Antibody recognition of an anti-anti-sigma factor

The target is an anti-anti-sigma factor from Couchioplanes caeruleus, possibly a single domain of it.

Target sequence: MAGTNVGRQSPRPLVVTCVRRGGGRQRIRVIGDLDASAVAGFHAKVTPLVAPPARIVELDLVGVGFCDVAGGRELLMLRCQAARQQIRLDLVAAHPAVWFLLHLLDEQAWLLHPGQQ

Starting antibody Fv, with heavy (H:) and light (L:) chains each numbered sequentially: VH: DVQLQESGPSLVKPSQTLSLTCSVTGDSVGGKAWSWIRKFPGNRLEYMGYVQVLGVPFYNPSLKSRISITRDTSKNQYYLDLNSVTTEDTATYYCANRSGTYWGQGTLVTVSA VL: DIVLTQSPATLSVTPGNSVSLSCRASQSVGRNLHWYQQKSHESPRLLIKFATQRESGIPSRFSGSGSGTDFTLSINSVETEDFGMYFCQQSTYDTATFGGGTKLEIK

A model of the two together, with the target as the first chain:
């Protein structure tokens, strides 16, 4: 087994959970850093959950303690993909780090429950 | 400091396409989301749509078949095209960023034969 | 589609008095409700964002309250510079709508 080295990408994969609430509603919770190294994993785990027969998907990002521009763009890409499939993707909660990034990208209006920062 | 300026014709004939440009200085068009809003006679505001940071447009459903919002990041501009106009499209047209912190001064466009 | 209903349509007030303007949404918008002022011959000016957050440079006599479907803009001790139109606006990821506006005028 290869040992950990200084400078390697974090071995902290995103944890994604999904709770179905009936009527085509789902809640997706993401835990972990959403940065450039995590974007592929986020895409692989989350994109299949934002697809028919889902109609409303609640995205909870309280557990995302760090998000950079690459992560933010992945979130916006997911929102665009949901819209193409006529799926409402609601950002229902977010860590202040995600809130601040959405502010920088001029996308704060997406968050239904903005953080205090 | 960020400034927005609308430009384009002040008079358009019915059935033609209304084309407006918003020129942005002090910020990058590619780094934010940008909107078009219009004010009708009688002080009613209508949100027409916006172009997202990734360049994907979102439109008011009432205009969906007639509207196009695009951008050119190399010119730091974004655009409104509204097809098949009628006299009911007479309004003052504003460009603004999506969160509404920066607005252009507005340009009156009259649609008249 | 979300409809914002503002009331009253016109509000006449003597300077120095306080007023409240109402905006009601046809379905919940959470706190994604914003207030704008538009004076004659000017562009709209953002006053309050996210229902309660005063924009930088806006006088403290302006305040916002509410969440969900029922929202209020309050102006304590109206000044002559405050007369004009007031609009609420909601936004979602794919659209936004404005209310019909309230005209604030001198009594």
């Amino acid at each position: 087994m290869a040992g950990t080295n200084v400078g390697r990408q974090s071995p902290r994969p995103l944890v994604v959970t999904c709770v179905r609430r009936g009527g085509g509603r789902q809640r997706i919770r993401v835990i972990g850093d959403l940065d450039a190294s995590a974007v592929a994993g986020f895409h692989a785990k989350v994109t299949p959950l934002v697809a028919p027969p889902a109609r409303i998907v609640e995205l909870d990002l309280v557990g995302v303690g760090f998000c950079d521009v690459a992560g933010g763009r992945e979130l916006l890409m997911l929102r665009c993909q949901a819209a193409r499939q006529q799926i409402r993707l609601d950002l229902v909660a977010a860590h202040p780090a995600v809130w601040f990034l959405l502010h920088l990208l001029d996308e704060q209006a997406w968050l239904l429950h903005p953080g205090q920062q | 400091d960020v400034q927005l300026q609308e430009s384009g014709p002040s008079l358009v004939k019915p059935s033609q396409t209304l084309s407006l440009t918003c020129s942005v200085t002090g910020d990058s068009v590619g780094g934010k989301a940008w909107s078009w809003i219009r004010k009708f006679p009688g002080n009613r505001l209508e949100y027409m749509g916006y172009v997202q940071v990734l360049g994907v447009p979102f439109y008011n459903p009432s205009l969906k078949s007639r509207i196009s919002i695009t951008r050119d990041t190399s010119k730091n501009q974004y655009y409104l095209d509204l097809n098949s106009v009628t006299t009911e499209d007479t309004a003052t047209y504003y460009c603004a960023n999506r969160s509404g912190t920066y607005w252009g001064q507005g340009t009156l466009v009259t649609v008249s034969a | 589609d979300i409809v914002l209903t503002q009331s009253p349509a016109t509000l006449s007030v003597t300077p120095g008095n306080s007023v409240s303007l109402s905006c009601r949404a046809s379905q919940s918008v959470g706190r994604n409700l914003h207030w704008y002022q538009q004076k004659s011959h000017e562009s709209p000016r953002l006053l309050i964002k996210f229902a309660t957050q005063r924009e930088s440079g806006i006088p403290s006599r302006f305040s916002g309250s509410g969440s969900g479907t029922d929202f209020t803009l309050s102006i304590n001790s109206v000044e002559t510079e405050d007369f004009g139109m007031y609009f609420c606006q909601q936004s979602t990821y794919d659209t936004a709508t404005f209310g019909g506006g309230t005209k604030l005028e001198i009594k």

All structures and binding outcomes here are computed predictions, and none comes from an assay.

The first variant changes H:glycine 31 to isoleucine, and predicted affinity improves over the starting design. Both residues at this CDR-H1 position only graze Leu104 and Leu105 on a target helix. A hydrophobic side chain plausibly suits those leucines, though the contacts show no clear gain. This variant becomes the baseline.

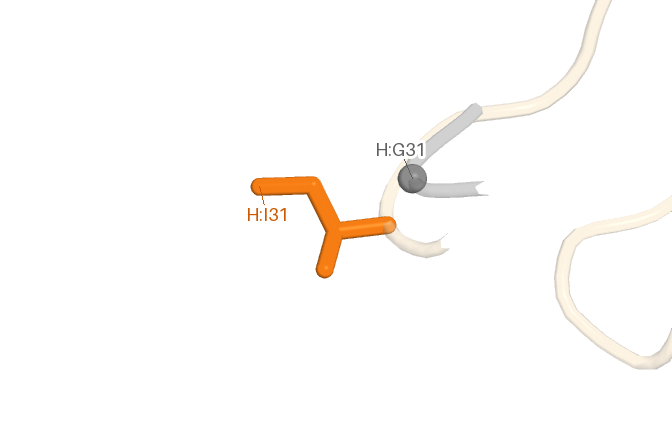
H:glycine 31 to isoleucine, with old side chains gray, new ones orange and target residues blue throughout the close-ups, though none of the target is near enough to appear here. These views use one predicted model apiece and draw its polar contacts as dashes; a bond that most other predictions lack is treated as absent in the text.

Changing H:tyrosine 50 to asparagine and L:tyrosine 93 to phenylalanine makes a heavy loser in predicted binding. In the baseline, H:Tyr50 of CDR-H2 brushes the target's Arg79 and Glu107, while L:Tyr93 of CDR-L3 rests against Arg79. The variant has no reliable pose and is discarded. Removing a ring and both hydroxyls near these charged residues may be costly, but the edits cannot be judged separately.

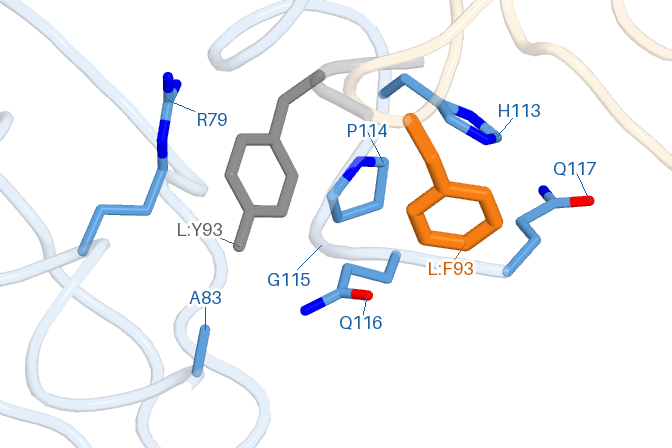
L:tyrosine 93 to phenylalanine, overlaid on the baseline pose near target Arg79, Ala83 and His113 through Gln117.

The edit L:valine 29 to aspartate is expected to leave binding about as it is. The valine in CDR-L1 makes no lasting target contact, and the aspartate merely skims Leu112, so the new charge appears to find no partner. The baseline stands.

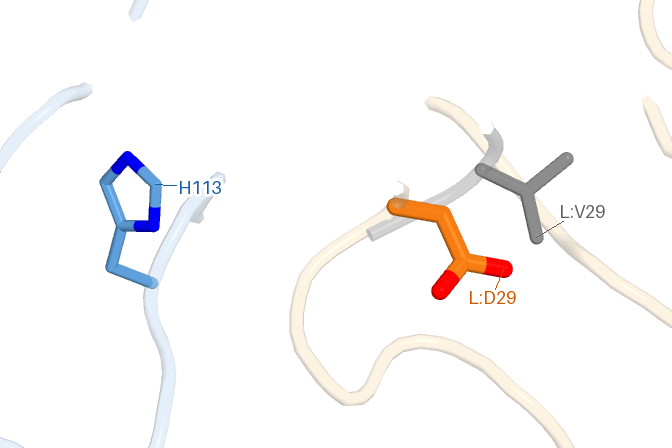
L:valine 29 to aspartate, with target His113.

With H:lysine 32 to tyrosine and L:tyrosine 93 to serine, predicted affinity falls far below the baseline. H:Lys32 in CDR-H1 had hydrogen-bonded to the target's Leu104 backbone and lain against Asp106. Tyrosine lacks its flexible, charged arm, and serine cannot cover Arg79 as the ring of L:Tyr93 did. Either loss could explain why no dependable pose emerges, and neither edit is kept.

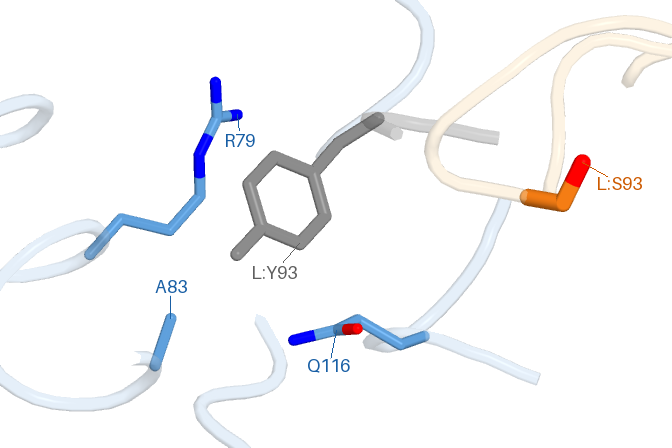
L:tyrosine 93 to serine, overlaid on the baseline pose near target Arg79, Ala83 and Gln116.

Combining H:asparagine 97 to proline, L:valine 29 to proline and L:phenylalanine 50 to lysine also counts as a heavy predicted loser. In the baseline, H:Asn97 of CDR-H3 hydrogen-bonds to Asp106 in a target loop, and L:Phe50 of CDR-L2 lies against Trp99, Gln108 and Ala109. Proline cannot donate that bond, lysine brings charge to a largely nonpolar patch, and even the noncontacting L:29 could distort its loop as proline. Without a trustworthy pose the cause stays open, and all are dropped.

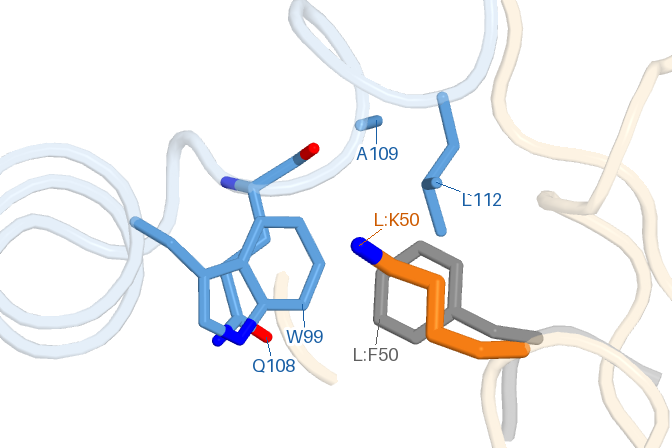
L:phenylalanine 50 to lysine, overlaid on the baseline pose near target Trp99, Gln108, Ala109 and Leu112.

Together, H:asparagine 97 to methionine, L:phenylalanine 50 to leucine and L:tyrosine 93 to phenylalanine are expected to weaken binding greatly. Methionine offers the target's Asp106 no side-chain donor, leucine presents no flat face to Trp99, and phenylalanine removes a hydroxyl near Arg79. Hydrophobic bulk may be a poor substitute for these features, but the model settles on no pose that could single one out. The baseline is unchanged.

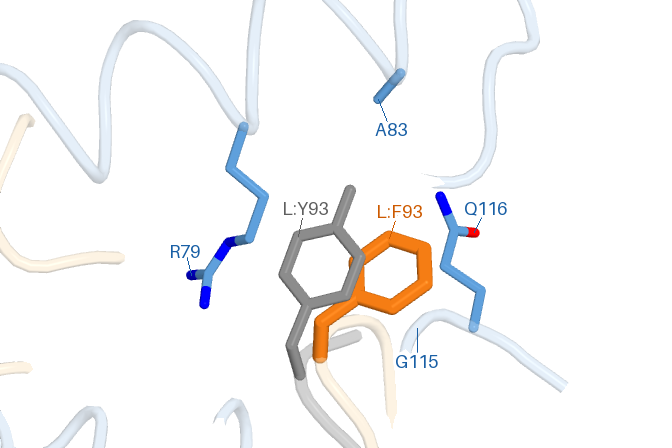
L:tyrosine 93 to phenylalanine, overlaid on the baseline pose near target Arg79, Ala83, Gly115 and Gln116.

For H:alanine 33 to serine with L:asparagine 32 to glycine, predicted affinity is sharply diminished. H:Ala33 in CDR-H1 had sat at the edge of target Leu105, Asp106 and Glu107, and L:Asn32 in CDR-L1 had hydrogen-bonded to the backbone of Ala109. Glycine deletes that amide, while serine adds a hydroxyl where room may be scarce. The pose becomes uncertain, and the pair is set aside.

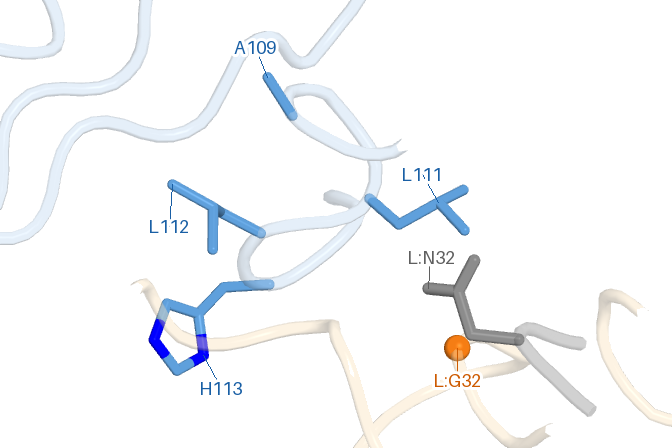
L:asparagine 32 to glycine, with target Ala109, Leu111, Leu112 and His113.

The set of H:valine 53 to leucine, L:valine 29 to aspartate and L:glycine 30 to threonine is a winner in predicted binding. In CDR-H2, the longer leucine keeps the valine's contact with target Leu105 and also reaches Leu76. In CDR-L1, where neither position had a steady contact, L:Thr30 forms a backbone hydrogen bond to Gln116 and L:Asp29 grazes the same residue. The aspartate was neutral alone, which suggests the other edits matter more, although neither is isolated. All three enter the baseline.

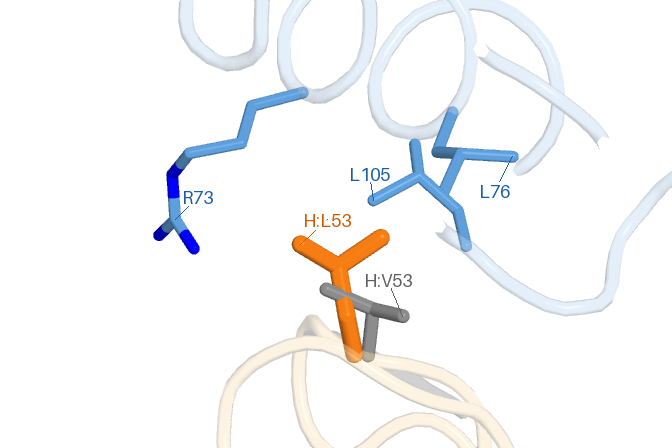
H:valine 53 to leucine, with target Arg73, Leu76 and Leu105.

The pair H:glutamine 52 to asparagine and L:alanine 51 to threonine is expected to improve binding. H:Gln52 in CDR-H2 lightly touched target Leu76, Arg79, Cys80 and Glu107, and the shorter asparagine stays near only Arg79 and Glu107. L:51 in CDR-L2 has no steady contact in either form, and H:Val56 loses its packing against Cys80. These contacts do not explain the gain. Both edits are carried forward.

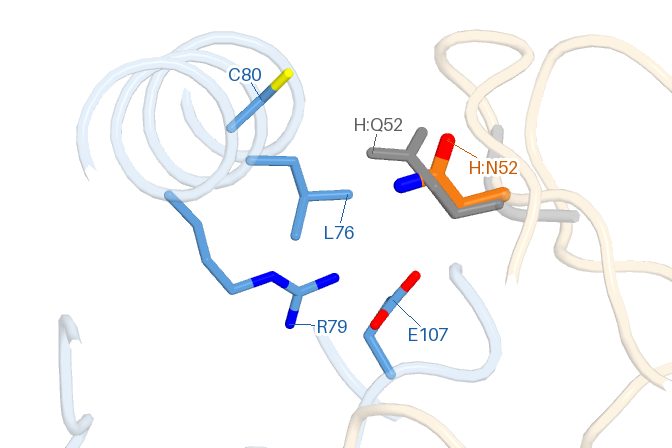
H:glutamine 52 to asparagine, with target Leu76, Arg79, Cys80 and Glu107.

After H:valine 56 to isoleucine and L:asparagine 32 to valine, predicted affinity drops below the baseline. Isoleucine turns a glancing CDR-H2 contact with the target's Cys80 into real packing. L:Val32 still lies against Ala109 but cannot make the asparagine's hydrogen bond to its backbone. The lost bond may outweigh the added packing, and the variant is dropped.

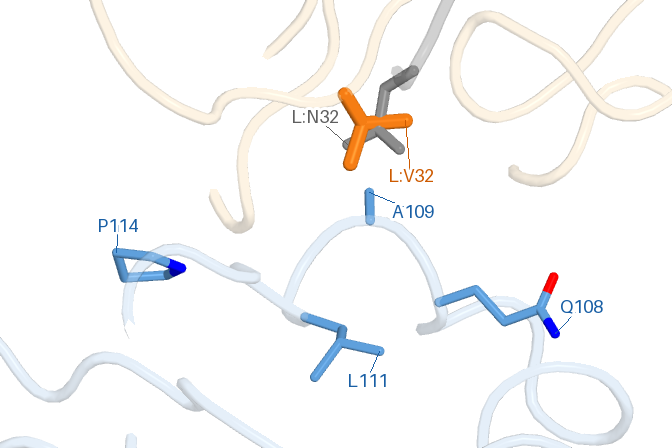
L:asparagine 32 to valine, with target Gln108, Ala109, Leu111 and Pro114.

A variant with L:asparagine 32 to valine, L:tyrosine 93 to phenylalanine and L:alanine 96 to serine rates as a loser for predicted binding. Valine again gives up the hydrogen bond, packing instead against target Ala109 and Leu112. L:Phe93 keeps the tyrosine's contacts with Arg79 and Trp110 and adds Leu76, so it is compatible with a bound pose, while L:96 in CDR-L3 has no steady contact before or after. The missing amide, shared with the previous variant, is the likeliest cause. None of the edits is retained.

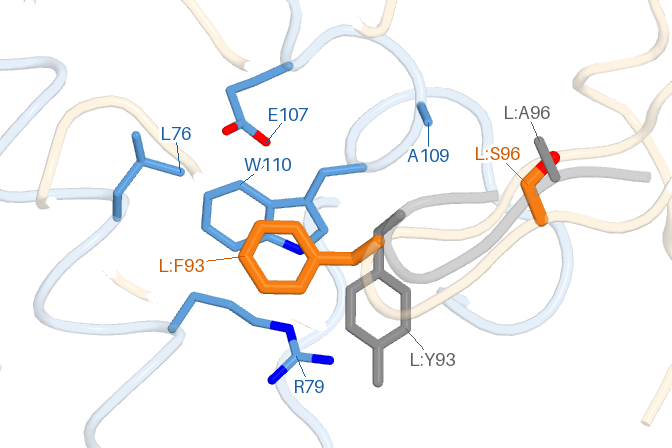
L:tyrosine 93 to phenylalanine and L:alanine 96 to serine, with target Leu76, Arg79, Glu107, Ala109 and Trp110.

On its own, H:valine 29 to isoleucine is expected to improve binding. Neither side chain at this CDR-H1 position holds a target contact, yet H:Ile31 now packs against Leu105 and L:Arg31 against His113. The effect appears indirect, perhaps because the extra carbon adjusts how the loop sits. The edit joins the baseline.

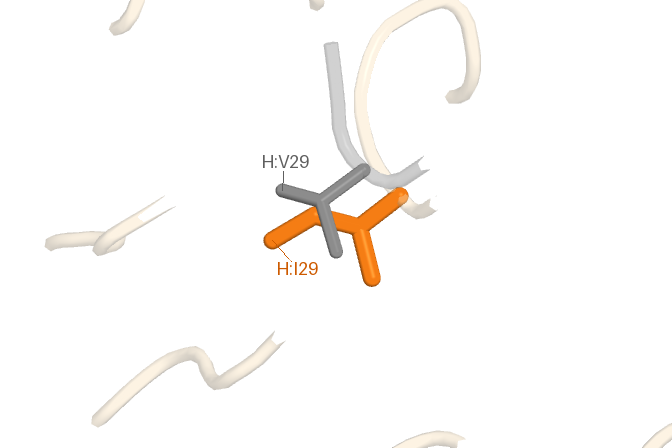
H:valine 29 to isoleucine, with no target residue near enough to be shown.

With H:alanine 33 to valine, predicted affinity is far lower than the baseline's. The alanine's backbone hydrogen-bonds to the target's Asp106, whereas the variant yields no credible pose. Valine has the same backbone, so its branched side chain probably obstructs the close approach. Crowding would also fit the earlier variant carrying serine here. Alanine stays.

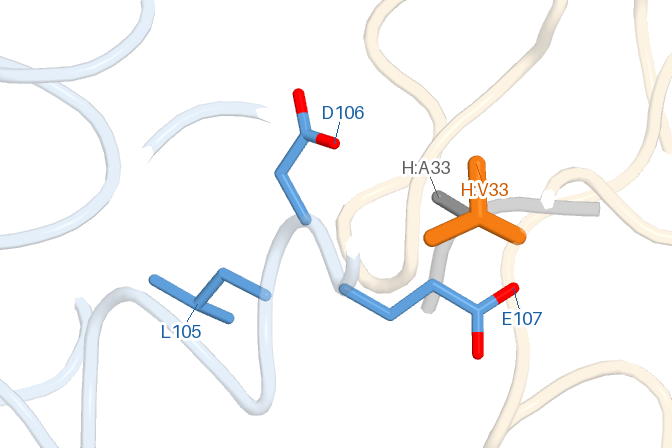
H:alanine 33 to valine, with target Leu105, Asp106 and Glu107.

The edit L:arginine 31 to leucine counts as neutral for predicted binding. The CDR-L1 arginine lies against His113 in a target loop, while leucine leaves it and only brushes Gln116. That contact seems dispensable, and the baseline is kept.

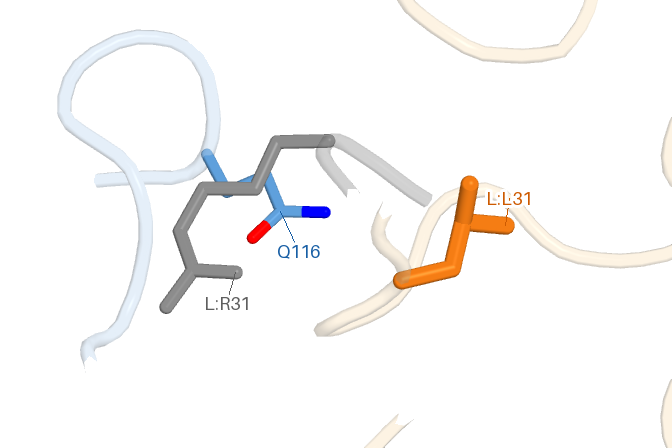
L:arginine 31 to leucine, with the baseline binder overlaid on the new pose near target Gln116.

Changing L:arginine 31 to tyrosine is expected to leave binding much the same. The ring takes over the packing against the target's His113. Since charged, aliphatic and aromatic residues fare alike, this position probably contributes little. Arginine remains.

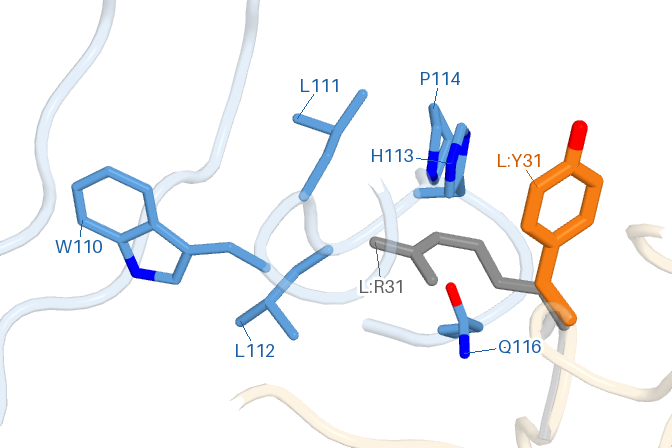
L:arginine 31 to tyrosine, with target Trp110 through Pro114 and Gln116.

For H:tyrosine 50 to isoleucine, predicted affinity falls steeply. The tyrosine only skims target Arg79 and Glu107, but isoleucine holds no steady contact and the pose shifts. Although L:Phe50 gains packing against Ala109, Asp106 loses its backbone hydrogen bond with H:Ala33, its packing with H:Asn97 and the bond from its own backbone to H:Arg98. The tyrosine thus seems to position the whole interface, which would also fit the earlier variant with asparagine here. The edit is rejected.

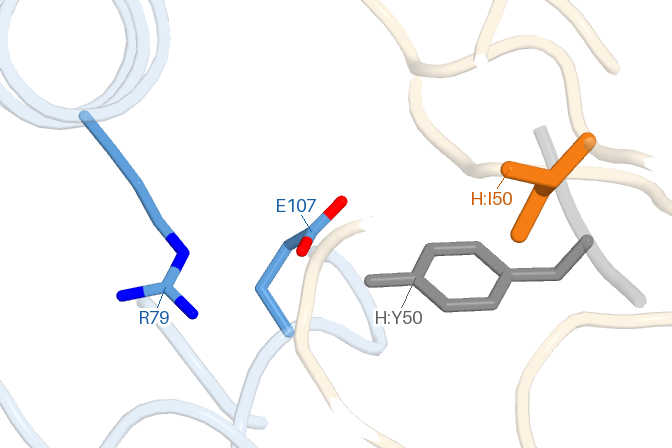
H:tyrosine 50 to isoleucine, with target Arg79 and Glu107.

The best design overall carries H:Ile29, H:Ile31, H:Asn52, H:Leu53, L:Asp29, L:Thr30 and L:Thr51. It is predicted to bind far better than the start, with a confidently modelled interface.

Final sequence: VH: DVQLQESGPSLVKPSQTLSLTCSVTGDSIGIKAWSWIRKFPGNRLEYMGYVNLLGVPFYNPSLKSRISITRDTSKNQYYLDLNSVTTEDTATYYCANRSGTYWGQGTLVTVSA VL: DIVLTQSPATLSVTPGNSVSLSCRASQSDTRNLHWYQQKSHESPRLLIKFTTQRESGIPSRFSGSGSGTDFTLSINSVETEDFGMYFCQQSTYDTATFGGGTKLEIK

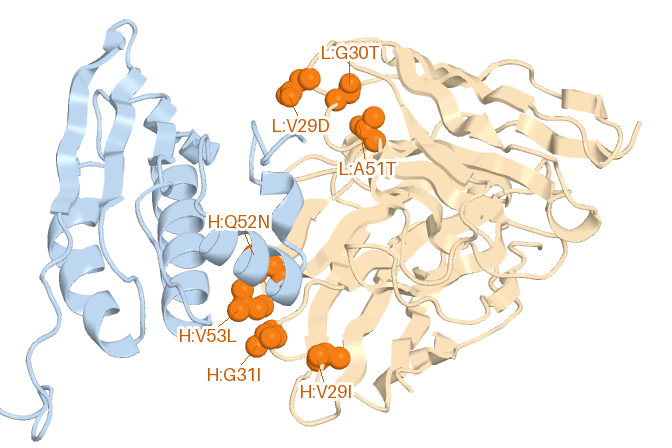
The whole final complex, with the target pale blue, the binder pale orange and side chains that differ from the start as orange spheres.

The predictions favor a binder built around the target's Asp106. H:Asn97 and H:Ser99 hydrogen-bond to it, as does the backbone of a small H:Ala33. H:Arg98 bonds to its backbone and forms a salt bridge with Glu107, while H:Lys32 lies alongside and bonds to the Leu104 backbone. Tyrosine at H:50 appears to hold this arrangement in place.

Around that polar center, the favored side chains are aliphatic on the target's helices: H:Ile31 against Val69 and Leu105, H:Leu53 and H:Leu54 against Arg73 and Leu76, and H:Leu54 also against Met77. The light chain supplies aromatic rings, L:Phe50 for Trp99 and Gln108 and L:Tyr93 for Arg79 and Trp110, plus the amide of L:Asn32 for the Ala109 backbone. L:31 tolerates varied chemistry.

The predictions most clearly disfavor added bulk at H:33 and loss of the tyrosine at H:50. On the weaker evidence of combined edits, they also disfavor replacing H:Lys32, H:Asn97, L:Asn32 or L:Phe50, and trading a hydrogen bond for extra hydrophobic contact.